Target sequence: MSDTNTKPAEDKMPAAPDSAAPSKKYDASCHCGAFKYTIEASPPLDDPAAEIAICNCSICVRNGYMHIYPPNDRVVFTKGDISEFKSYLFGSDRVAHYFCGTCGSSCMARSVVPGFFEGMTCVNVRMLEGVDFKALNIKEMDGKNYNP

Starting binder sequence: GSNYPLTKEDKKRVKRIMKLLEGWIKFLGAKALFEYEVEEVIREAKEKGLNLSDKQIAVLALEEVQKIMFHEFHGSQ

This is the structural model for those sequences.
């Protein structure tokens, strides 16, 4: 409170995603291959500026989520589609956590409420090919202690 | 705070601030939530006697929207 009251972080406003910024496409799949898709990440995941979220909350811990949040048009299925996933909803029931019904891979999450975070997909980067997971820039998130 | 009425000047200010946030609004698809949070920051600033700039209000509103997004996509406990 006191340090945030003396100097609001005006010059620290993060830039919104920019379609002209450098990006890289990654092939992704669930373990069994029933779902195949591409993810275009900006910045590329090996860029030091790419922040990958790991959260300590219960769903993230159980499913081993490592998250990025691309816009929907940067998530392109080449086999299957989002309606074919099994879905898990909890809490407010506003977000579906999608997993492969065959192999159980936790692939992505989307809002199911129009006008409520409808423009982006929460993608588990563990499904992506060609990623050096030890080299990722991890942003640790404290979802366990979040109190809205 | 939340019981402070917004003046006509405040409503013009909300429109200016929403323009600062338009890239985030388009990306996240959450216009109504952004507008609500901008208004709430203005009300809280008035209640607390804080003189915040339009950009400072936008940053605070964005932070609140991102917290809500995070909570909705990630369970607590």
């Amino acid at each position: 409170m006191s340090d945030t009251n003396t100097k609001p972080a005006e010059d620290k406003m993060p830039a919104a995603p920019d379609s002209a910024a450098p990006s890289k496409k990654y092939d992704a799949s669930c373990h069994c291959g029933a779902f195949k898709y591409t993810i275009e990440a900006s910045p590329p995941l090996d860029d030091p500026a790419a922040e990958i979220a790991i959260c300590n909350c219960s769903i993230c811990v159980r499913n081993g989520y490592m998250h990025i949040y691309p816009p929907n048009d940067r998530v392109v299925f080449t086999k299957g589609d989002i309606s074919e996933f099994k879905s898990y909803l909890f809490g407010s029931d506003r977000v579906a956590h999608y997993f492969c019904g065959t192999c159980g891979s936790s692939c992505m999450a989307r809002s199911v409420v129009p006008g409520f975070f409808e423009g982006m997909t929460c993608v588990n980067v563990r499904m992506l090919e060609g990623v050096d997971f030890k080299a990722l820039n991890i942003k640790e998130m404290d979802g366990k202690n979040y109190n809205p | 705070g939340s019981n402070y009425p917004l003046t006509k000047e405040d409503k013009k200010r909300v429109k200016r601030i929403m323009k600062l946030l338009e890239g985030w609004i388009k990306f996240l698809g959450a216009k109504a939530l952004f507008e609500y949070e901008v208004e709430e920051v203005i009300r809280e600033a008035k209640e607390k006697g804080l003189n915040l700039s339009d950009k400072q209000i936008a940053v605070l509103a964005l932070e609140e929207v991102q917290k809500i997004m995070f909570h909705e996509f990630h369970g607590s406990q």

The target was a CENP-V/GFA domain-containing protein from Dothideomycetes, possibly one domain of it, and the binder was a helical miniprotein of 77 residues. The site included the target's proline-rich N-terminal loop, a loop bearing F116, F117 and M120, a strand surface around V95 and C122, and a neighbouring cysteine cluster. The binder's first helix lay against the two loops, while its third ran from the N-terminal loop to the strands and cysteines. Nothing was measured at the bench; every structure and outcome here was computed.

## Round 1: Positions 30, 48, 55 and 67

A30->I + K48->E + K55->N + K67->Y was predicted to be deleterious relative to the starting design. Binder residue 55, in the third helix, traded contact with target E10 for a hydrogen bond to the D11 backbone. The bulkier I30 reached target F116, but neighbouring G29 lost its backbone hydrogen bond to that residue, which may have outweighed the added packing.

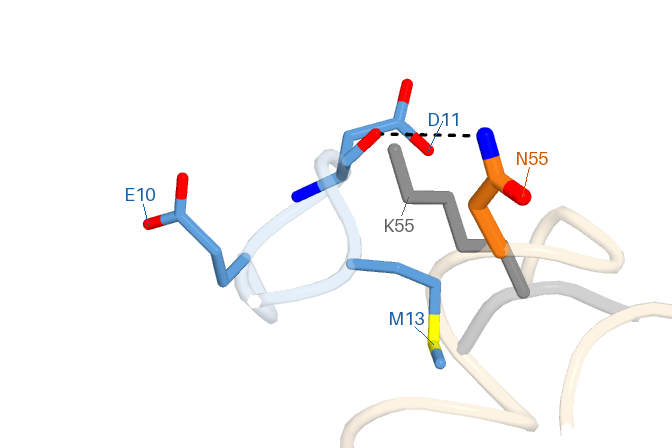
K55->N near target E10, D11 and M13, with the old side chain gray, the new one orange and target residues blue. Throughout, dashed lines are the polar contacts of just the one model drawn; the discussion ignores those that don't recur across predictions.

## Round 2: Positions 69 and 74

M69->Q + H74->N left the binder less likely to bind, by the model. In the third helix, polar Q69 lost methionine's packing against target Y69. N74 hydrogen-bonded to target H67, but gave up histidine's bond to Y69 and its contact with C57. Both substitutions thus loosened the hold on one target tyrosine, a plausible cost.

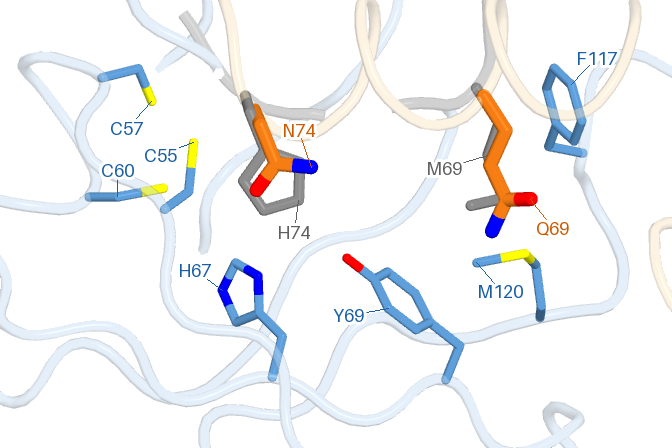
M69->Q and H74->N with target C57, H67, Y69 and F117.

## Round 3: Positions 59 and 62

The predicted effect of V59->T + L62->K was negative. Both third-helix residues faced the target's N-terminal loop. T59 exchanged valine's packing on target M13 for contact with P14 and a hydrogen bond to the K12 backbone, while K62 still touched P14. Methionine and proline probably favored the original nonpolar partners.

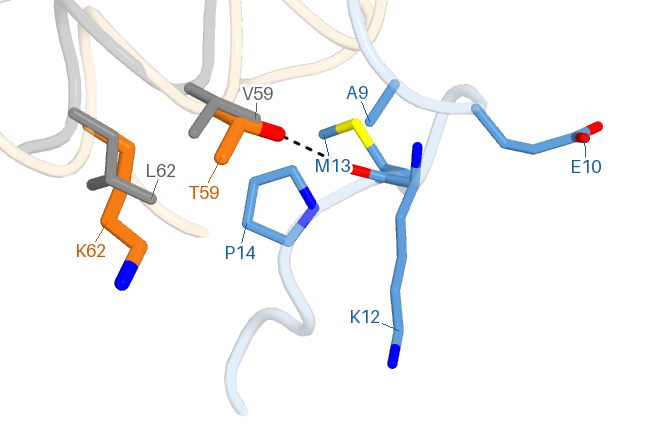
V59->T and L62->K beside target K12, M13 and P14.

## Round 4: Four positions in the third helix

I68->V + M69->A + F73->W + H74->D was expected to hurt severely. The model could not place this variant reliably, so its contacts were unknown. Binder I68 and M69 had covered target F117, F73 had nestled against the strands, and H74 had met the cysteines. Shrinking two side chains, enlarging one and adding a charge may have spoiled that fit.

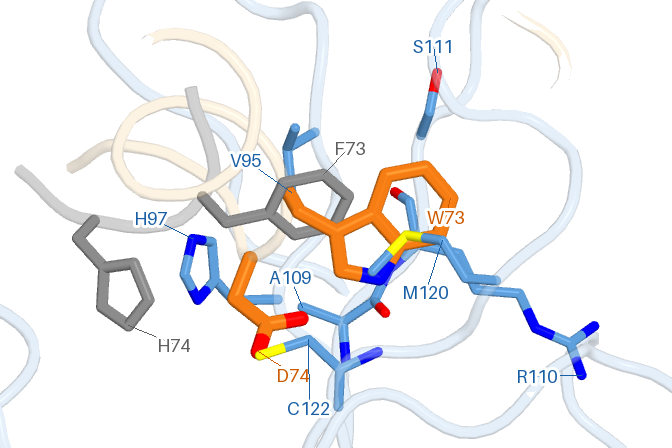
F73->W and H74->D laid onto the earlier design's pose, near target V95, H97 and C122.

## Round 5: Positions 24 and 73

W24->L + F73->R was predicted to be strongly deleterious, and no dependable binding arrangement emerged. In the first helix, W24 had lain along target P14 to P17 and hydrogen-bonded to the P14 backbone, which a leucine side chain cannot do. Arginine presumably also suited the largely nonpolar pocket around binder F73 poorly.

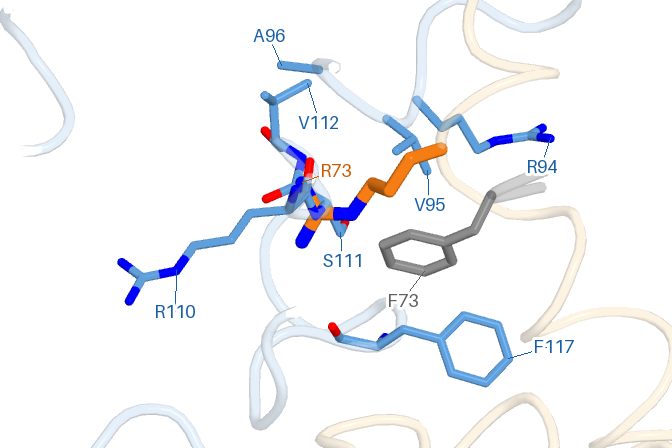
F73->R laid onto the earlier design's pose, near target R94, V95 and R110.

## Round 6: Positions 21, 28, 71 and 73

With L21->V + L28->F + H71->V + F73->S, the binder was predicted to bind more weakly. Binder V71 preserved contact with target Y146 and P148, and F28 added M120. Small, polar S73, however, only grazed the pocket that phenylalanine had filled between target V95, A109, M120 and C122, making lost packing the likeliest explanation.

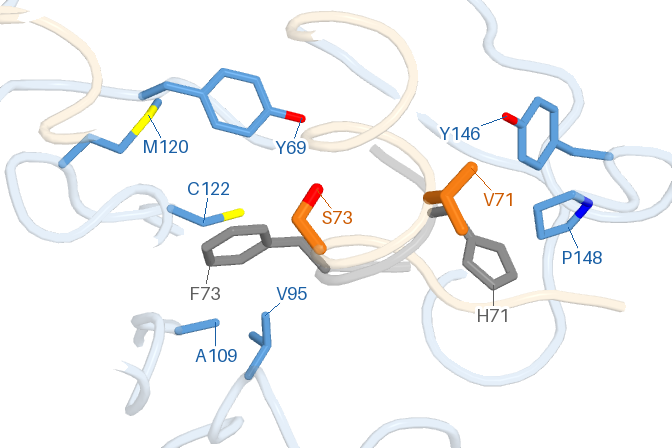
F73->S and H71->V with target V95, C122, Y146 and P148.

## Round 7: Positions 21, 73 and 74

L21->V + F73->W + H74->A made binding far less likely, by the model, and left the binder's placement uncertain. Binder L21 had scarcely met the target, so suspicion fell on the other two positions. Tryptophan may have been too large for the pocket, and alanine could not reproduce histidine's hydrogen bond to target Y69.

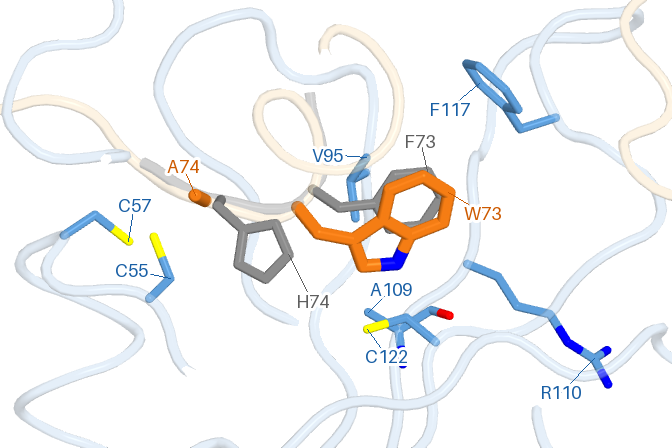
F73->W and H74->A with target C55, C57, V95 and C122.

## Round 8: Positions 27, 48, 59 and 73

For F27->I + K48->G + V59->M + F73->M, the predicted effect was strongly negative. Binder M73 retained target V95, R110 and C122 but lost A109, S111, F117 and M120. In the first helix, I27 also lost M120. Hydrophobicity alone seemed a poor replacement for two flat rings, although G48 might also have destabilized the second helix.

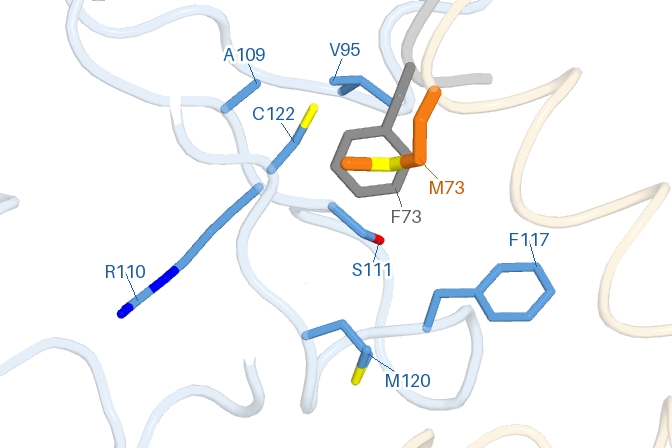
F73->M among target V95, A109, R110, M120 and C122.

## Round 9: Positions 28, 30, 53 and 56

L28->T + A30->F + S53->H + Q56->N was expected to hurt. Binder F30 spread over target G115 to F117, yet the backbone hydrogen bonds of T28 shifted and G29 lost its bonds to F116 and F117. H53 also lost serine's bond to target E10. As in round 1, a larger residue 30 accompanied poorer backbone pairing, hinting that the turn after the first helix tolerated little bulk.

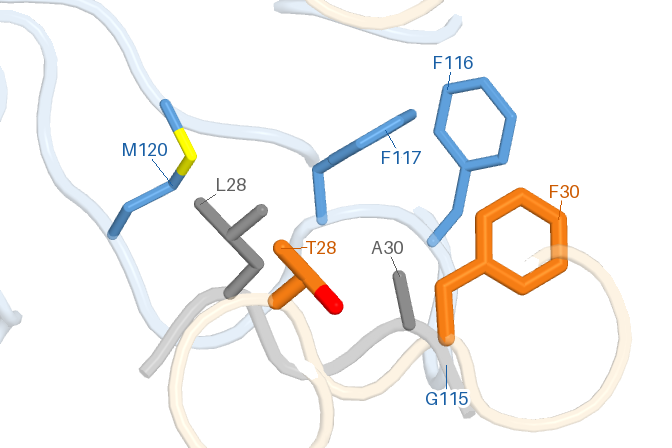
L28->T and A30->F against target G115, F116, F117 and M120.

## Round 10: Positions 2, 27, 69 and 76

The variant S2->Y + F27->K + M69->F + S76->H was predicted to bind more weakly. Binder F69 kept methionine's partners, but K27 lost target P71 and M120, retaining only P17. Adjacent L28 and G29 also shed backbone hydrogen bonds. A flexible, charged side chain probably supported this nonpolar corner less well than a ring.

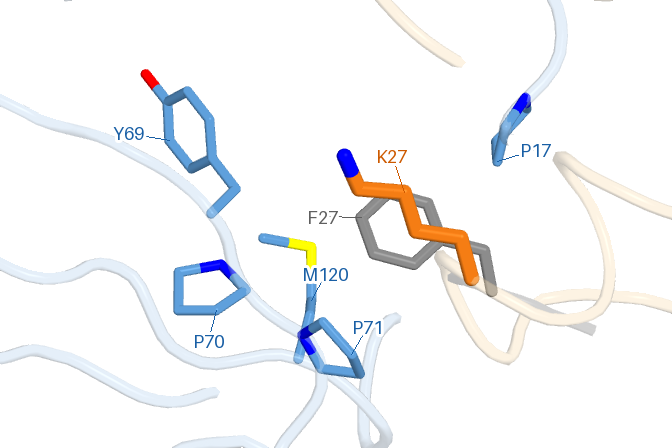
F27->K near target P17, P71 and M120.

## Round 11: Positions 72, 74 and 75

E72->W + H74->N + G75->M had a negative predicted effect. Binder E72, in the third helix, had formed a salt bridge with target R94 and a hydrogen bond with S92. Tryptophan replaced these with broader packing and a bond to target S111, while N74 again lost C57. The added nonpolar contact apparently did not compensate.

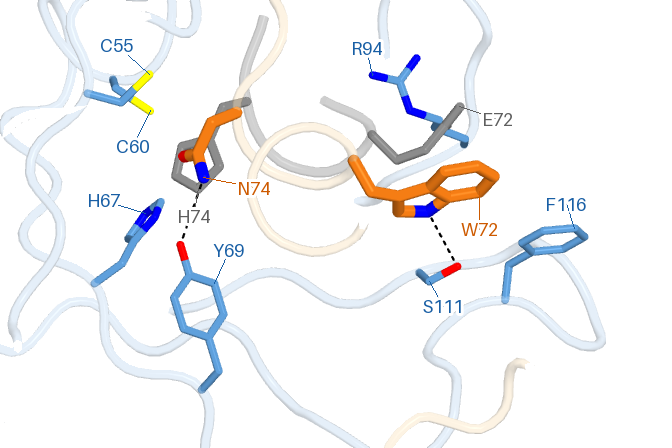
E72->W and H74->N with target H67, Y69, R94 and S111.

## Round 12: Positions 21, 27, 48 and 72

L21->I + F27->A + K48->L + E72->Q was expected to hurt considerably. Binder Q72 had glutamate's shape without its charge, and hydrogen-bonded to target S111 in place of the interactions with S92 and the charge of R94. A27 no longer reached target P71 or M120. Either loss could have driven the decline.

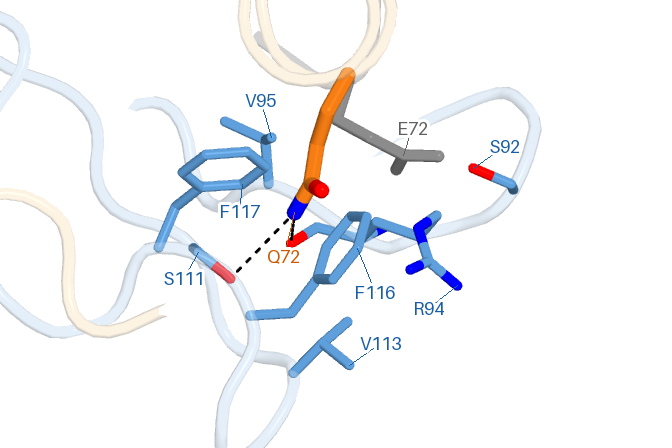
E72->Q near target S92, R94 and S111.

## Round 13: Positions 17, 34 and 76

I17->V + F34->V + S76->A was predicted to be beneficial, and replaced the starting design as the running best. Positions 17 and 34, in the first two helices, had no persistent target contact before or after, and A76 in the tail only brushed the target, as serine had. Binder L33 and I68 gained packing on target F116, but the contacts did not clearly explain the improvement.

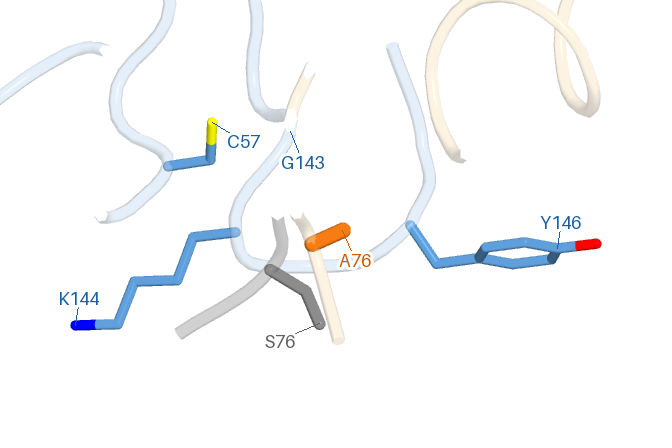
S76->A near target C57, G143, K144 and Y146.

## Round 14: Positions 20, 70 and 72

Against the new running best, L20->F + F70->I + E72->D was much less likely to bind, by the model. Binder F20 packed on target M13 and I70 still met M141. D72 kept the salt bridge to target R94 but lost the hydrogen bond to S92, suggesting that glutamate's reach mattered as well as its charge.

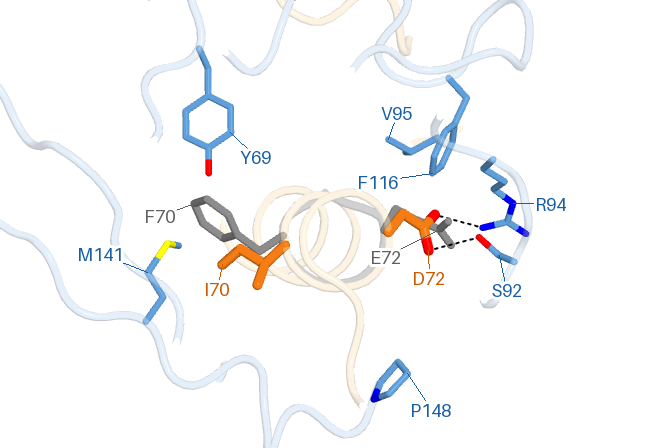
E72->D and F70->I with target S92, R94 and M141.

## Round 15: Positions 27 and 48

The binder carrying F27->Y + K48->Q was predicted to bind more tightly, and both substitutions were carried forward. Y27 preserved the ring's packing on target P17, P71 and M120 and added a hydrogen bond to the backbone of target Y69. Since residue 48 stayed away from the interface, the new hydroxyl was the likelier contributor, though it was not tested alone.

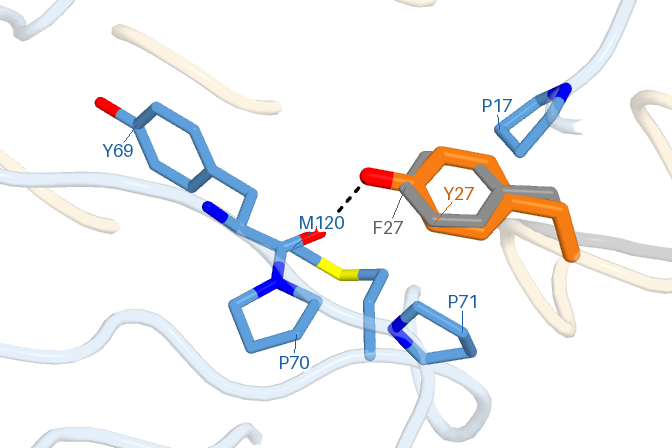
F27->Y with target P17, Y69, P71 and M120.

## Round 16: Positions 70 and 72

F70->M + E72->R had a large negative predicted effect. Binder R72 brought a positive charge close to target R94, probably turning attraction into repulsion, and lost the bond to S92. M70 kept target M141 and gained Y69, but gave up phenylalanine's contacts with C55, D142 and G143.

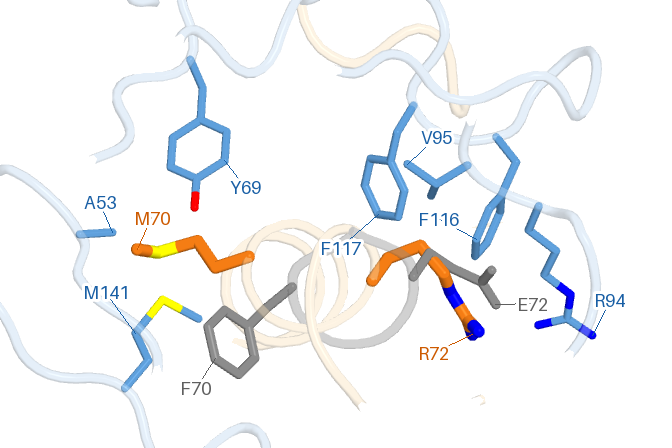
E72->R and F70->M near target Y69, R94 and M141.

## Round 17: Positions 40, 51, 53 and 66

E40->Q + N51->D + S53->T + Q66->L was expected to help, and became the running best. In the loop before the third helix, S53 had by then no lasting target contact, whereas T53 hydrogen-bonded to target D11. The other three positions remained off the interface. Binder A76 also settled against target C57 and I59 and paired with the S58 backbone, so the gain may have been partly indirect.

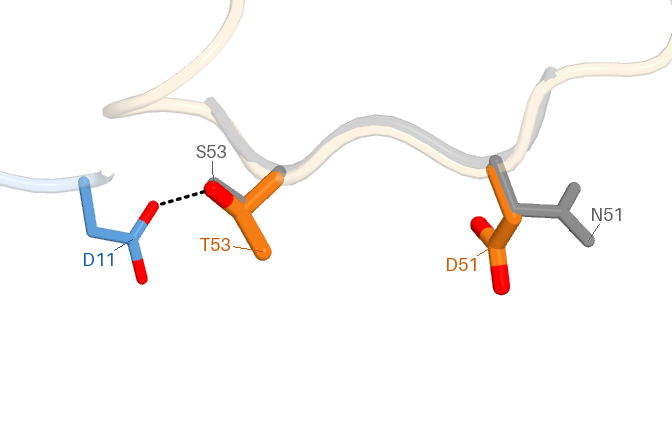
S53->T and N51->D with target D11.

## The final design

The best design overall combined the substitutions of rounds 13, 15 and 17. It was far more likely to bind than the starting design, by the model, and its interface was predicted with confidence.

Final binder sequence: GSNYPLTKEDKKRVKRVMKLLEGWIKYLGAKALVEYEVEQVIREAKEQGLDLTDKQIAVLALEEVLKIMFHEFHGAQ

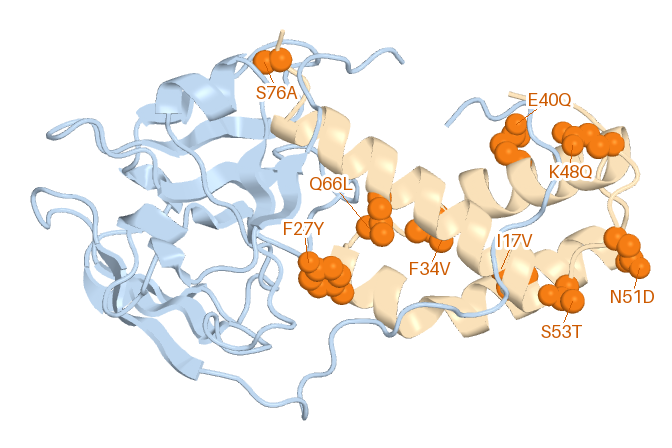
The final complex, with the target pale blue, the binder pale orange and side chains that differ from the start as orange spheres.

Because substitutions always came in groups, the preferences at single positions were inferences. The predictions favored three adjacent anchors on the binder's third helix: glutamate at 72 to reach both target R94 and S92, phenylalanine at 73 to fill the pocket by V95 and C122, and histidine at 74 to meet the cysteines and hydrogen-bond to Y69. Every variant that altered one of them fared worse.

Around this core, the predictions favored binder W24 along the target's proline-rich loop and an aromatic ring at 27, preferably tyrosine with its added hydrogen bond. They also favored nonpolar residues at 59 and 62 against target M13 and P14, M69 and F70 against target F117 and M141 respectively, and a compact turn at 28 to 30 that paired with the target backbone. They argued against shortening, neutralizing or reversing the acid at 72, resizing or charging the anchors at 73 and 74, and adding bulk at the expense of existing hydrogen bonds.